Side-chain swaps in an antibody Fv against a DUF397 protein

The target is a bacterial DUF397 domain-containing protein: MADHKHNHSADEVKTATIAETDNFMIWTAEDGEGETTYNLELGNVTLHFFKEEWDEFLKLVRSIKK

The starting antibody Fv is: VH: QVQLQESGPGLVKPSETLSLTCTVSGGAKMRRNMYFGWIRQPPGKGLEWIGSIQVGGSTYYNPSLKSRVTISVDTSKNQFSLKMNSMTAADTAVYYCARILIEIFLGSGGLISQYFAYWGQGTLVTVSS VL: QSALTQPPSVSGAPGQRVAISCTGSSANIGSGIVIHWYQQLPRTAPKLLIYGGIFRASGVPDRFSGSQSGTSASLVITGLQPEDEADYFCQSFDSSTGRFVFGTGTKVTVL

Co-folded model of the target and the binder:
């Protein structure tokens, strides 16, 4: 079971932007113990996902019918 | 970039009502579910949250001030306001307005937090006879 | 009066590491409540520095980092610079009441 309930880093968090549009952004943060957070910025709110929740969200988005 | 600017009188007499306005510019028009707040700082002292407002929603107040504070919003003017009754010398402070942003941590039960992302420059309010 | 306690002051020479603690009860920190940090340069408004416990705000140098464990959070400045001389405040939010709490504040002096 992935136990990714809080950050563990005291000294260093590595970040990377992985997607963006004019107004929205997805970026990742990895703490010193290798735990990754996927961060979805939607202007007023930022949603923070651990890997498990992120994969489920992507599965949902890929299922959108046109 | 979002900009906030406080306006109002710098001097208020004891027992009178303080009225301040914050004008929000440089971003999207003020709309439902945006959050804004008021914070004050007595000279040489720490920060005290006064209250916050969700546009089209609830207003929240520091319990120690709630009986004499009202926060309101006028979306047509991109403004929100603070009224504080019964001012005393203890209310002398720099008053800041701020834009509040929200965080939701979806792992581990959906933890929610809020923070003051953008601040006005502040306006000194002195309570003196 | 605040439920979040910080040391009144810390100091360090240029290039050194300083740490600022922010301590509260489990209702403020250790119950899954995250801590945000603000920098206030002399005679200026506070500015967001760290949000969500660990995320640097836009334009904040890598030498600033945040962490938290239990009922305590920490802001660390490495490679201390003269321009880091400022007041630093932590802040929590209680989603059940909609209340914000600021820490007592810490003055950082660069020697």
């Amino acid at each position: 079971m992935a136990d990714h309930k809080h950050n563990h880093s005291a000294d260093e968090v590595k970040t990377a932007t992985i997607a963006e549009t004019d107004n929205f952004m997805i970026w990742t943060a990895e703490d010193g113990e290798g735990e990754t957070t996927y961060n979805l910025e939607l202007g007023n709110v930022t949603l923070h996902f651990f890997k498990e929740e992120w994969d489920e969200f992507l599965k949902l988005v890929r299922s959108i019918k046109k | 970039q979002v900009q906030l600017q406080e306006s109002g009188p710098g001097l208020v007499k004891p027992s009178e009502t303080l009225s301040l306005t914050c004008t929000v510019s440089g971003g999207a028009k003020m709309r439902r579910n945006m959050y804004f707040g008021w914070i004050r700082q007595p000279p040489g002292k720490g920060l005290e949250w006064i209250g916050s407002i969700q546009v089209g929603g609830s207003t929240y107040y520091n319990p120690s001030l709630k009986s004499r504070v009202t926060i309101s919003v006028d979306t047509s003017k991109n403004q929100f306001s603070l009224k504080m009754n019964s001012m005393t010398a203890a209310d002398t402070a720099v008053y800041y307005c701020a834009r509040i942003l929200i965080e939701i941590f979806l792992g581990s039960g959906g933890l929610i937090s809020q923070y003051f992302a953008y601040w006005g420059q502040g306006t000194l309010v002195t309570v003196s006879s | 009066q605040s439920a979040l306690t910080q040391p009144p002051s810390v100091s360090g020479a240029p290039g050194q590491r300083v740490a600022i603690s922010c301590t509260g009860s489990s209702a403020n920190i250790g119950s899954g409540i995250v801590i945000h940090w603000y920098q206030q340069l002399p005679r200026t408004a506070p500015k967001l520095l760290i949000y969500g416990g660990i995320f640097r705000a836009s334009g904040v140098p890598d030498r600033f980092s945040g962490s938290q464990s239990g009922t305590s959070a920490s802001l660390v400045i490495t490679g201390l610079q003269p321009e880091d001389e400022a007041d630093y405040f932590c802040q929590s939010f209680d989603s059940s009441t909609g209340r914000f709490v600021f820490g007592t504040g810490t003055k950082v002096t660069v020697l």

All structures and binding outcomes here come from computation rather than experiment. Numbering is sequential along each chain, with H: and L: marking the antibody's heavy and light chains and target residues left unprefixed.

The first candidate swaps L:isoleucine 54 to lysine and L:phenylalanine 93 to tyrosine, and predicted binding is improved. In CDR-L2, L:Ile54 rests against the target's Val13, whereas the lysine forms a salt bridge with Asp31. That charge pairing is the likelier source of the gain, since neither residue at L:93 holds a contact, although the swaps are not tested apart. Both enter the baseline, the best design so far.

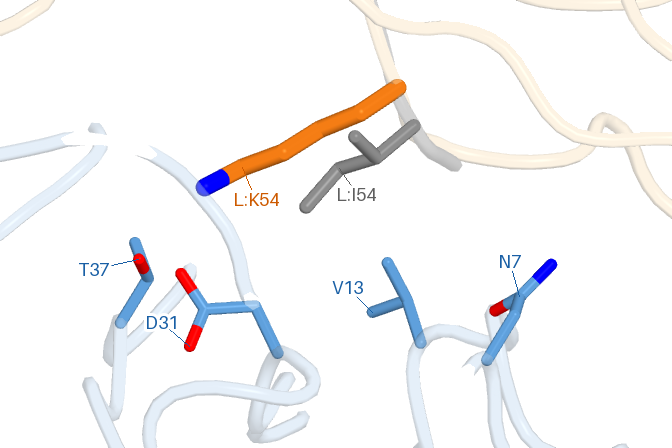
L:isoleucine 54 to lysine near Val13 and Asp31, with the old side chain gray, the new one orange and target residues blue. Throughout, dashed lines are the polar contacts of just the one model drawn; the text goes by what most predictions agree on, which may be fewer bonds.

Next come H:glutamate 103 to aspartate and H:glycine 107 to aspartate, both in CDR-H3. The modelled interface deteriorates. The shorter acid at H:103 still hydrogen bonds to His48 and lies against it. H:Asp107 gains a backbone hydrogen bond with His48 and contact with Phe50, which the glycine only grazes. Contacts alone do not explain the loss, though a new negative charge near Glu53 may be unwelcome.

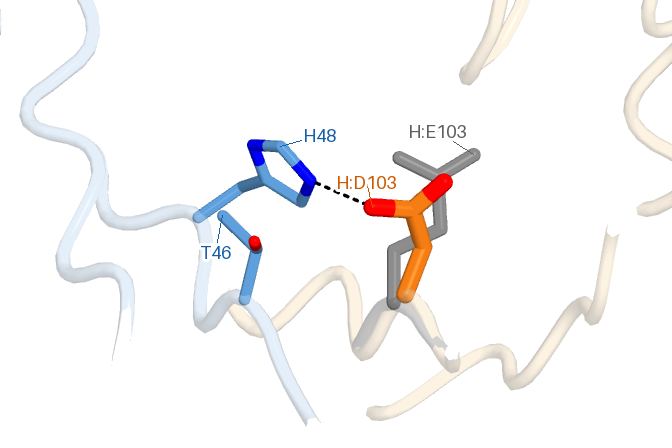
H:glutamate 103 to aspartate, with Thr46 and His48.

Swapping H:leucine 101 to histidine and H:leucine 106 to histidine makes the Fv much less likely to bind, by the model. In the baseline these CDR-H3 leucines lean on Asn44 and Phe49 respectively, flanking a stretch that pairs backbone to backbone with the target's strand. With the more polar rings, no reliable placement emerges, and either swap could be responsible.

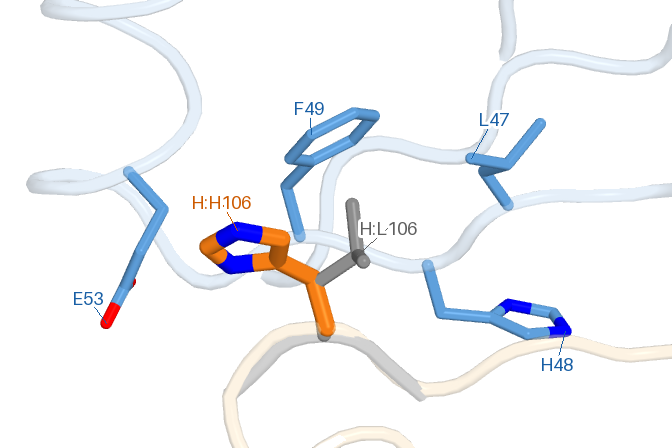
H:leucine 106 to histidine, with Leu47, His48, Phe49 and Glu53.

With H:leucine 106 to isoleucine alone, the modelled interface improves. The backbone hydrogen bond to His48 remains, the Fv repositions, and packing spreads from Phe49 to include His48 and the helix residue Glu53. Branching at the beta carbon favors an extended backbone, which plausibly suits this strand pairing. H:Ile106 joins the baseline.

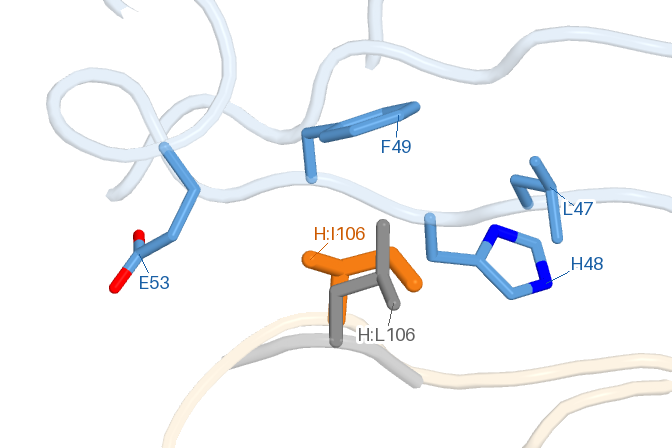
H:leucine 106 to isoleucine, with Leu47, His48, Phe49 and Glu53.

At the same position, H:isoleucine 106 to glutamine leaves predicted binding sharply reduced. Glutamine keeps the backbone bond and the Phe49 contact but gives up packing with His48 and Glu53. The Fv also moves, and L:Lys54 loses its hold on Val13 and Asp31. A flexible polar side chain seems a poor anchor here, with consequences that reach the light chain.

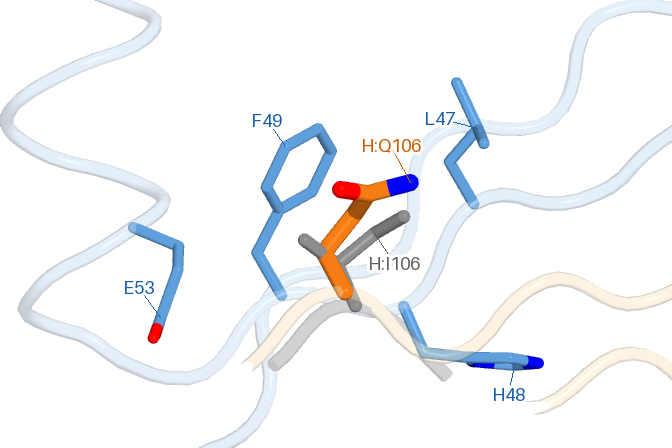
H:isoleucine 106 to glutamine, with Leu47, His48, Phe49 and Glu53.

The following candidate combines H:isoleucine 104 to glycine with H:isoleucine 106 to phenylalanine. The modelled interface deteriorates severely, and the binding arrangement becomes uncertain. H:Ile104 normally covers Val45 and Leu47 while its backbone bonds to Thr46 and His48. Glycine removes that cover and loosens the chain, and phenylalanine may crowd the neighboring site, but their effects cannot be separated.

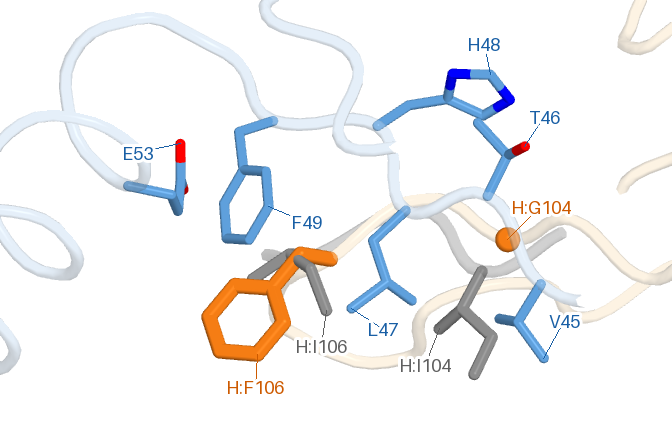
H:isoleucine 104 to glycine and H:isoleucine 106 to phenylalanine, along Val45 to Phe49 and beside Glu53.

Back in CDR-L2, L:phenylalanine 55 to leucine makes binding less likely, by the model. The ring spans Trp27, Ala29 and His48 on the target's strands, whereas leucine reaches only Trp27 and the Fv shifts. Being hydrophobic is apparently not enough, and the patch seems to need a broad aromatic face.

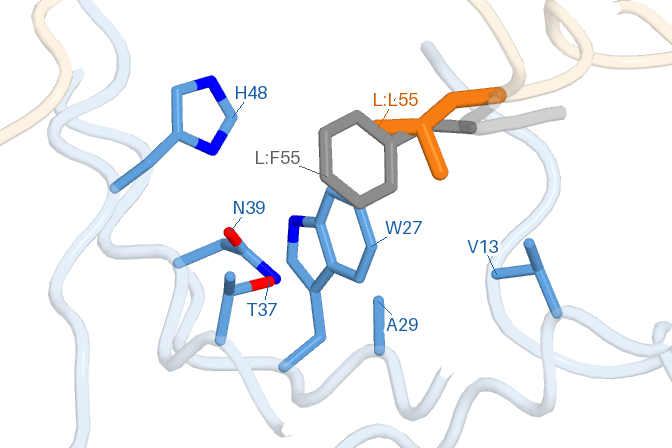
L:phenylalanine 55 to leucine, with Trp27, Ala29 and His48.

Predicted binding is improved by H:arginine 32 to glutamate together with H:serine 108 to leucine. The charge reversal in CDR-H1 involves no persistent target contact before or after. In CDR-H3, the serine has none either, but leucine settles against the loop residue Phe50 as the Fv adjusts. This added hydrophobic contact is the visible explanation, though not an isolated one. Both swaps are carried forward.

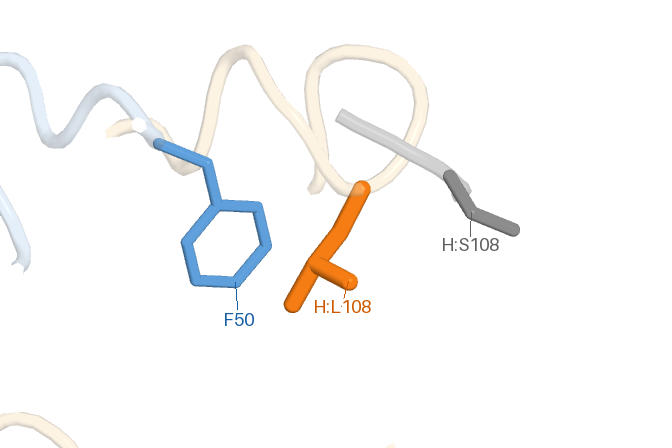
H:serine 108 to leucine, with Phe50.

When H:glutamate 103 to valine is paired with L:alanine 57 to proline, the modelled interface deteriorates. Valine cannot supply the side-chain hydrogen bond to His48 and only brushes it and Thr46. In the rearranged complex, L:Pro57 and L:Tyr51 meet Trp27, L:Lys47 pairs with Glu12, and the H:Gly107 backbone bonds to Glu53. Those gains apparently fail to repay the losses, which also include L:Phe55 on Trp27, the L:Lys54 salt bridge and the H:Arg99 bond to Asn44.

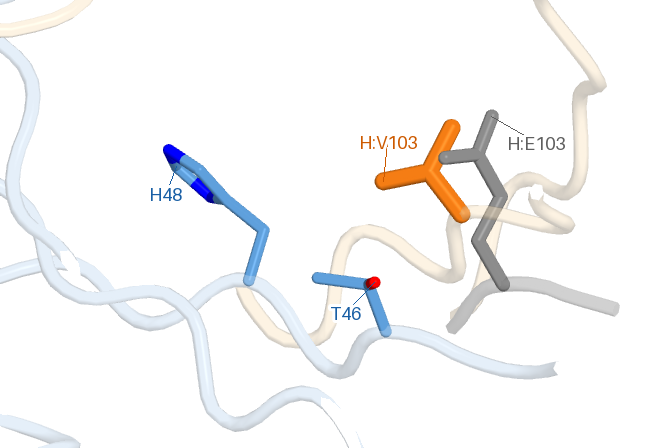
H:glutamate 103 to valine, with Thr46 and His48.

The single swap H:leucine 101 to proline greatly reduces predicted binding, and the model cannot place the Fv with confidence. The leucine lies against Asn44, just before the paired stretch of CDR-H3. Proline restricts the backbone and lacks an amide hydrogen, so it probably distorts the approach to the target's strand.

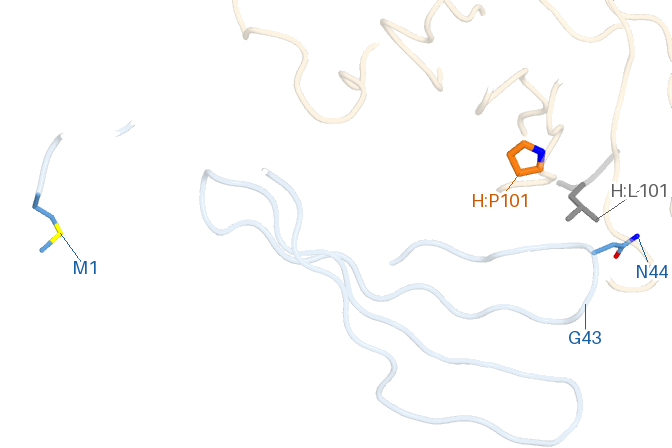
H:leucine 101 to proline, with Gly43 and Asn44.

A candidate carrying H:isoleucine 102 to alanine and H:isoleucine 106 to tryptophan is far less likely to bind, by the model. Again no dependable complex appears. H:Ile102 normally covers Val45 and makes backbone bonds with Asn44 and Thr46. Alanine offers little cover, while tryptophan may be too large for the space among Leu47, His48, Phe49 and Glu53; either could unseat the loop.

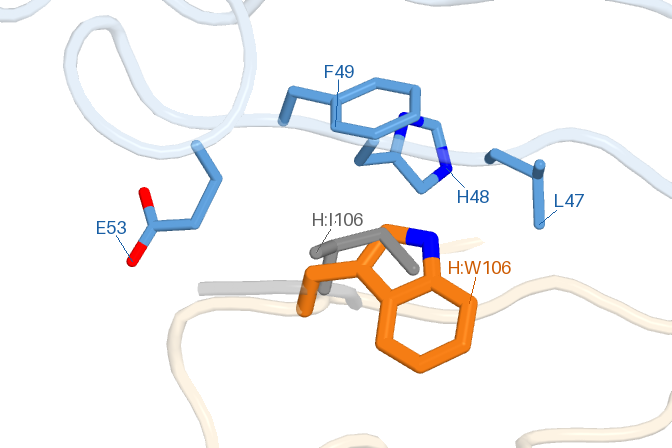
H:isoleucine 106 to tryptophan, with Leu47, His48, Phe49 and Glu53.

With H:methionine 34 to glutamate and H:arginine 99 to threonine, the modelled interface improves. H:34, in CDR-H1, only skims Asn44 in either form, and H:Thr99, at the base of CDR-H3, gives up the arginine's hydrogen bond to Asn44. The Fv shifts, but these contacts do not account for the gain. That bond is evidently dispensable here, and both swaps enter the baseline.

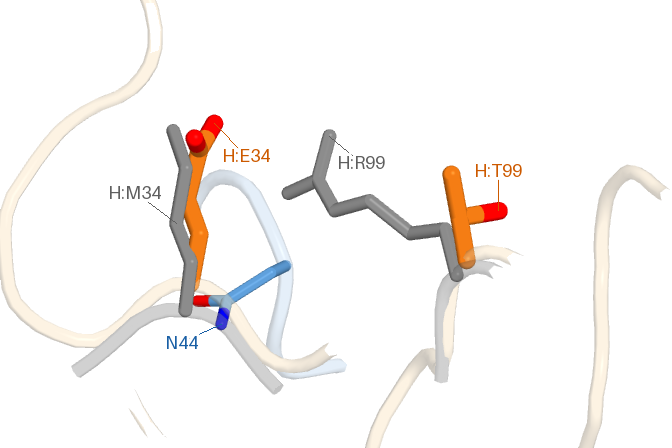
H:methionine 34 to glutamate and H:arginine 99 to threonine, with Asn44.

Swapping H:isoleucine 102 to arginine and H:isoleucine 104 to phenylalanine strongly reduces predicted binding. The Fv moves, and arginine keeps the backbone bond with Thr46 but loses both the bond with Asn44 and the packing on Val45. Phenylalanine retains the contacts of H:Ile104. Suspicion therefore falls on the long, charged side chain beside a hydrophobic residue, although the ring's bulk may contribute.

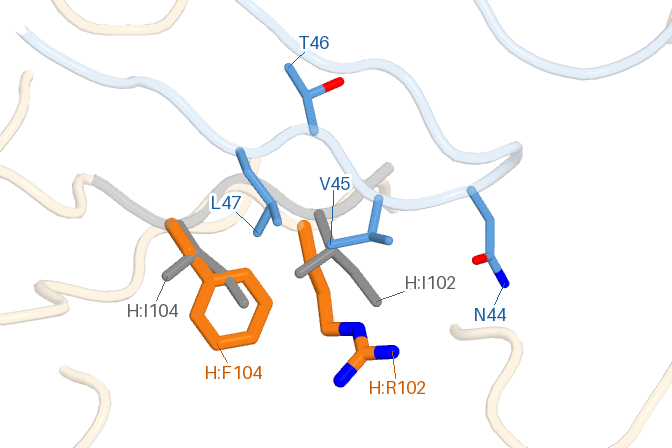
H:isoleucine 102 to arginine and H:isoleucine 104 to phenylalanine, along Asn44 to Leu47.

For H:leucine 101 to phenylalanine with H:glutamate 103 to aspartate, predicted binding is essentially unchanged, and the baseline stays. Despite some repositioning, phenylalanine still lies on Asn44 and aspartate still bonds to His48. Both look tolerable, which hints that H:Asp107 was the costly partner in the earlier aspartate pair, though the background has since changed.

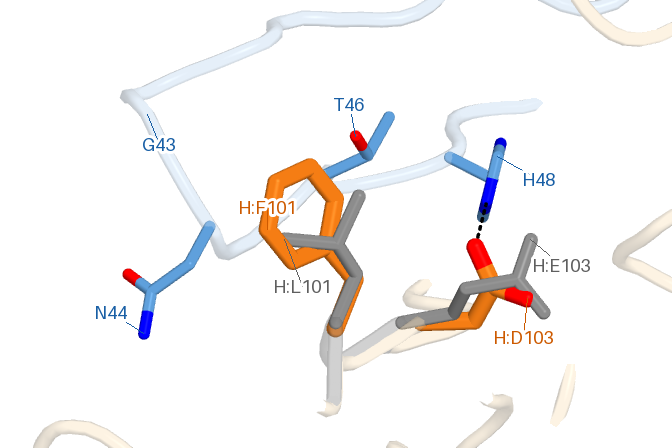
H:leucine 101 to phenylalanine and H:glutamate 103 to aspartate, with Asn44, Thr46 and His48.

The modelled interface deteriorates with H:glutamate 34 to aspartate and H:phenylalanine 105 to leucine. H:34 remains marginal to Asn44, and H:Leu105 still touches His48, but H:Leu108 loses Phe50. The aromatic ring may fit the histidine better and help hold the rest of CDR-H3 in position, though the aspartate's part is unresolved.

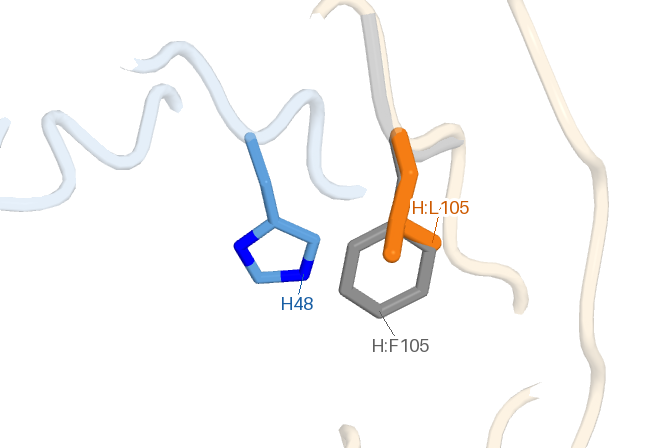
H:phenylalanine 105 to leucine, with His48.

Combining H:isoleucine 104 to serine with L:arginine 56 to lysine makes the Fv less likely to bind, by the model. Serine preserves the backbone bonds to Thr46 and His48 but leaves Val45 and Leu47 uncovered. In CDR-L2, lysine loses the arginine's hydrogen bond to the Val13 backbone and scarcely reaches that residue. The Fv shifts, and either loss could matter.

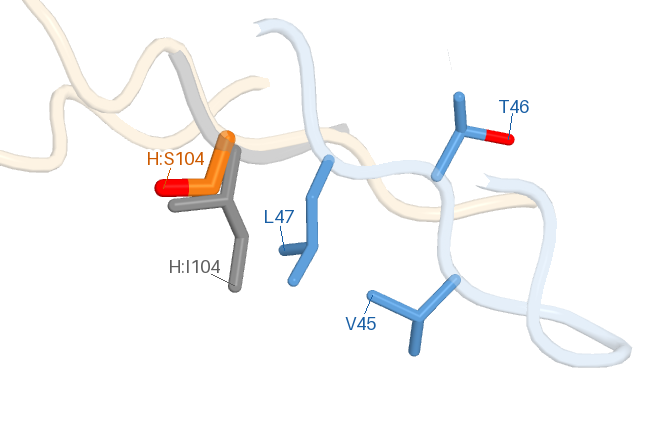
H:isoleucine 104 to serine, with Val45, Thr46 and Leu47.

H:glutamate 34 to phenylalanine and H:isoleucine 106 to valine leave predicted binding about the same, so neither is adopted. Even an aromatic ring at H:34 hardly meets Asn44. Valine keeps the isoleucine's contacts and also touches Leu47, consistent with a preference for a beta-branched hydrophobic residue at H:106.

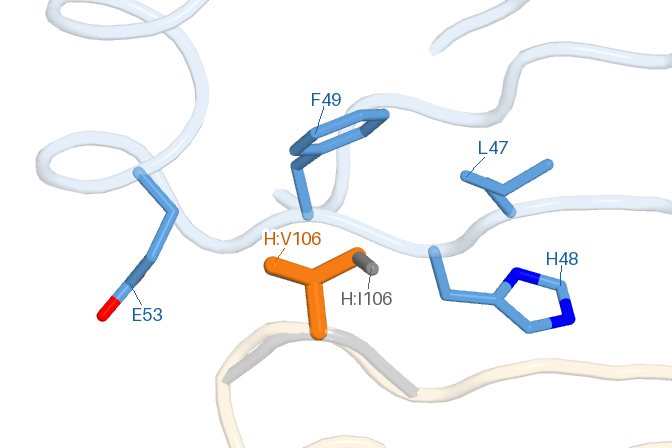
H:isoleucine 106 to valine, with Leu47, His48, Phe49 and Glu53.

The best design overall carries H:Glu32, H:Glu34, H:Thr99, H:Ile106, H:Leu108, L:Lys54 and L:Tyr93. Its predicted binding is greatly improved over the start, and its interface is modelled with confidence.

Its sequence is: VH: QVQLQESGPGLVKPSETLSLTCTVSGGAKMRENEYFGWIRQPPGKGLEWIGSIQVGGSTYYNPSLKSRVTISVDTSKNQFSLKMNSMTAADTAVYYCATILIEIFIGLGGLISQYFAYWGQGTLVTVSS VL: QSALTQPPSVSGAPGQRVAISCTGSSANIGSGIVIHWYQQLPRTAPKLLIYGGKFRASGVPDRFSGSQSGTSASLVITGLQPEDEADYFCQSYDSSTGRFVFGTGTKVTVL

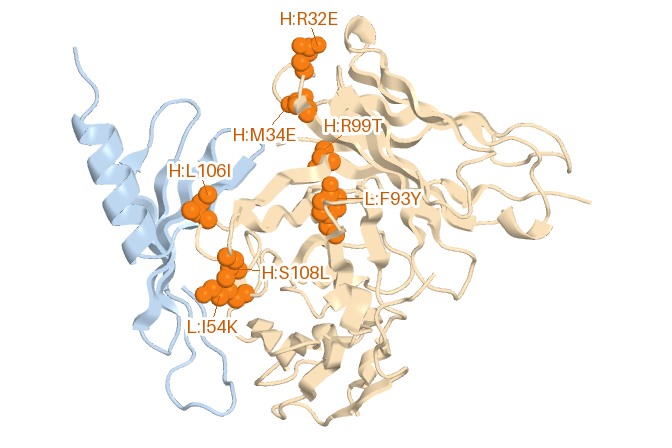
The whole final complex, with the target pale blue, the Fv pale orange and side chains that differ from the start as orange spheres.

Against this target, the predictions favor a CDR-H3 that pairs its backbone with Asn44, Thr46 and His48 and covers the adjoining surface with hydrophobic side chains. That means isoleucine at H:102 and H:104 over Val45 and Leu47, isoleucine or valine at H:106 against Phe49 and Glu53, and leucine at H:108 on Phe50. His48 is best served by an acid at H:103 and phenylalanine at H:105. Asn44 takes leucine or phenylalanine at H:101 and a hydrogen bond from the H:Asn33 backbone. In CDR-L2, the model favors lysine at L:54 for Asp31, an aromatic ring at L:55 across Trp27, Ala29 and His48, and arginine at L:56 for the Val13 backbone.

The clearest swaps to avoid, by these predictions, are proline at H:101, glutamine at H:106 and leucine at L:55. Paired swaps also caution against tiny or polar residues at H:102 and H:104, bulky rings at H:106 and aspartate at H:107.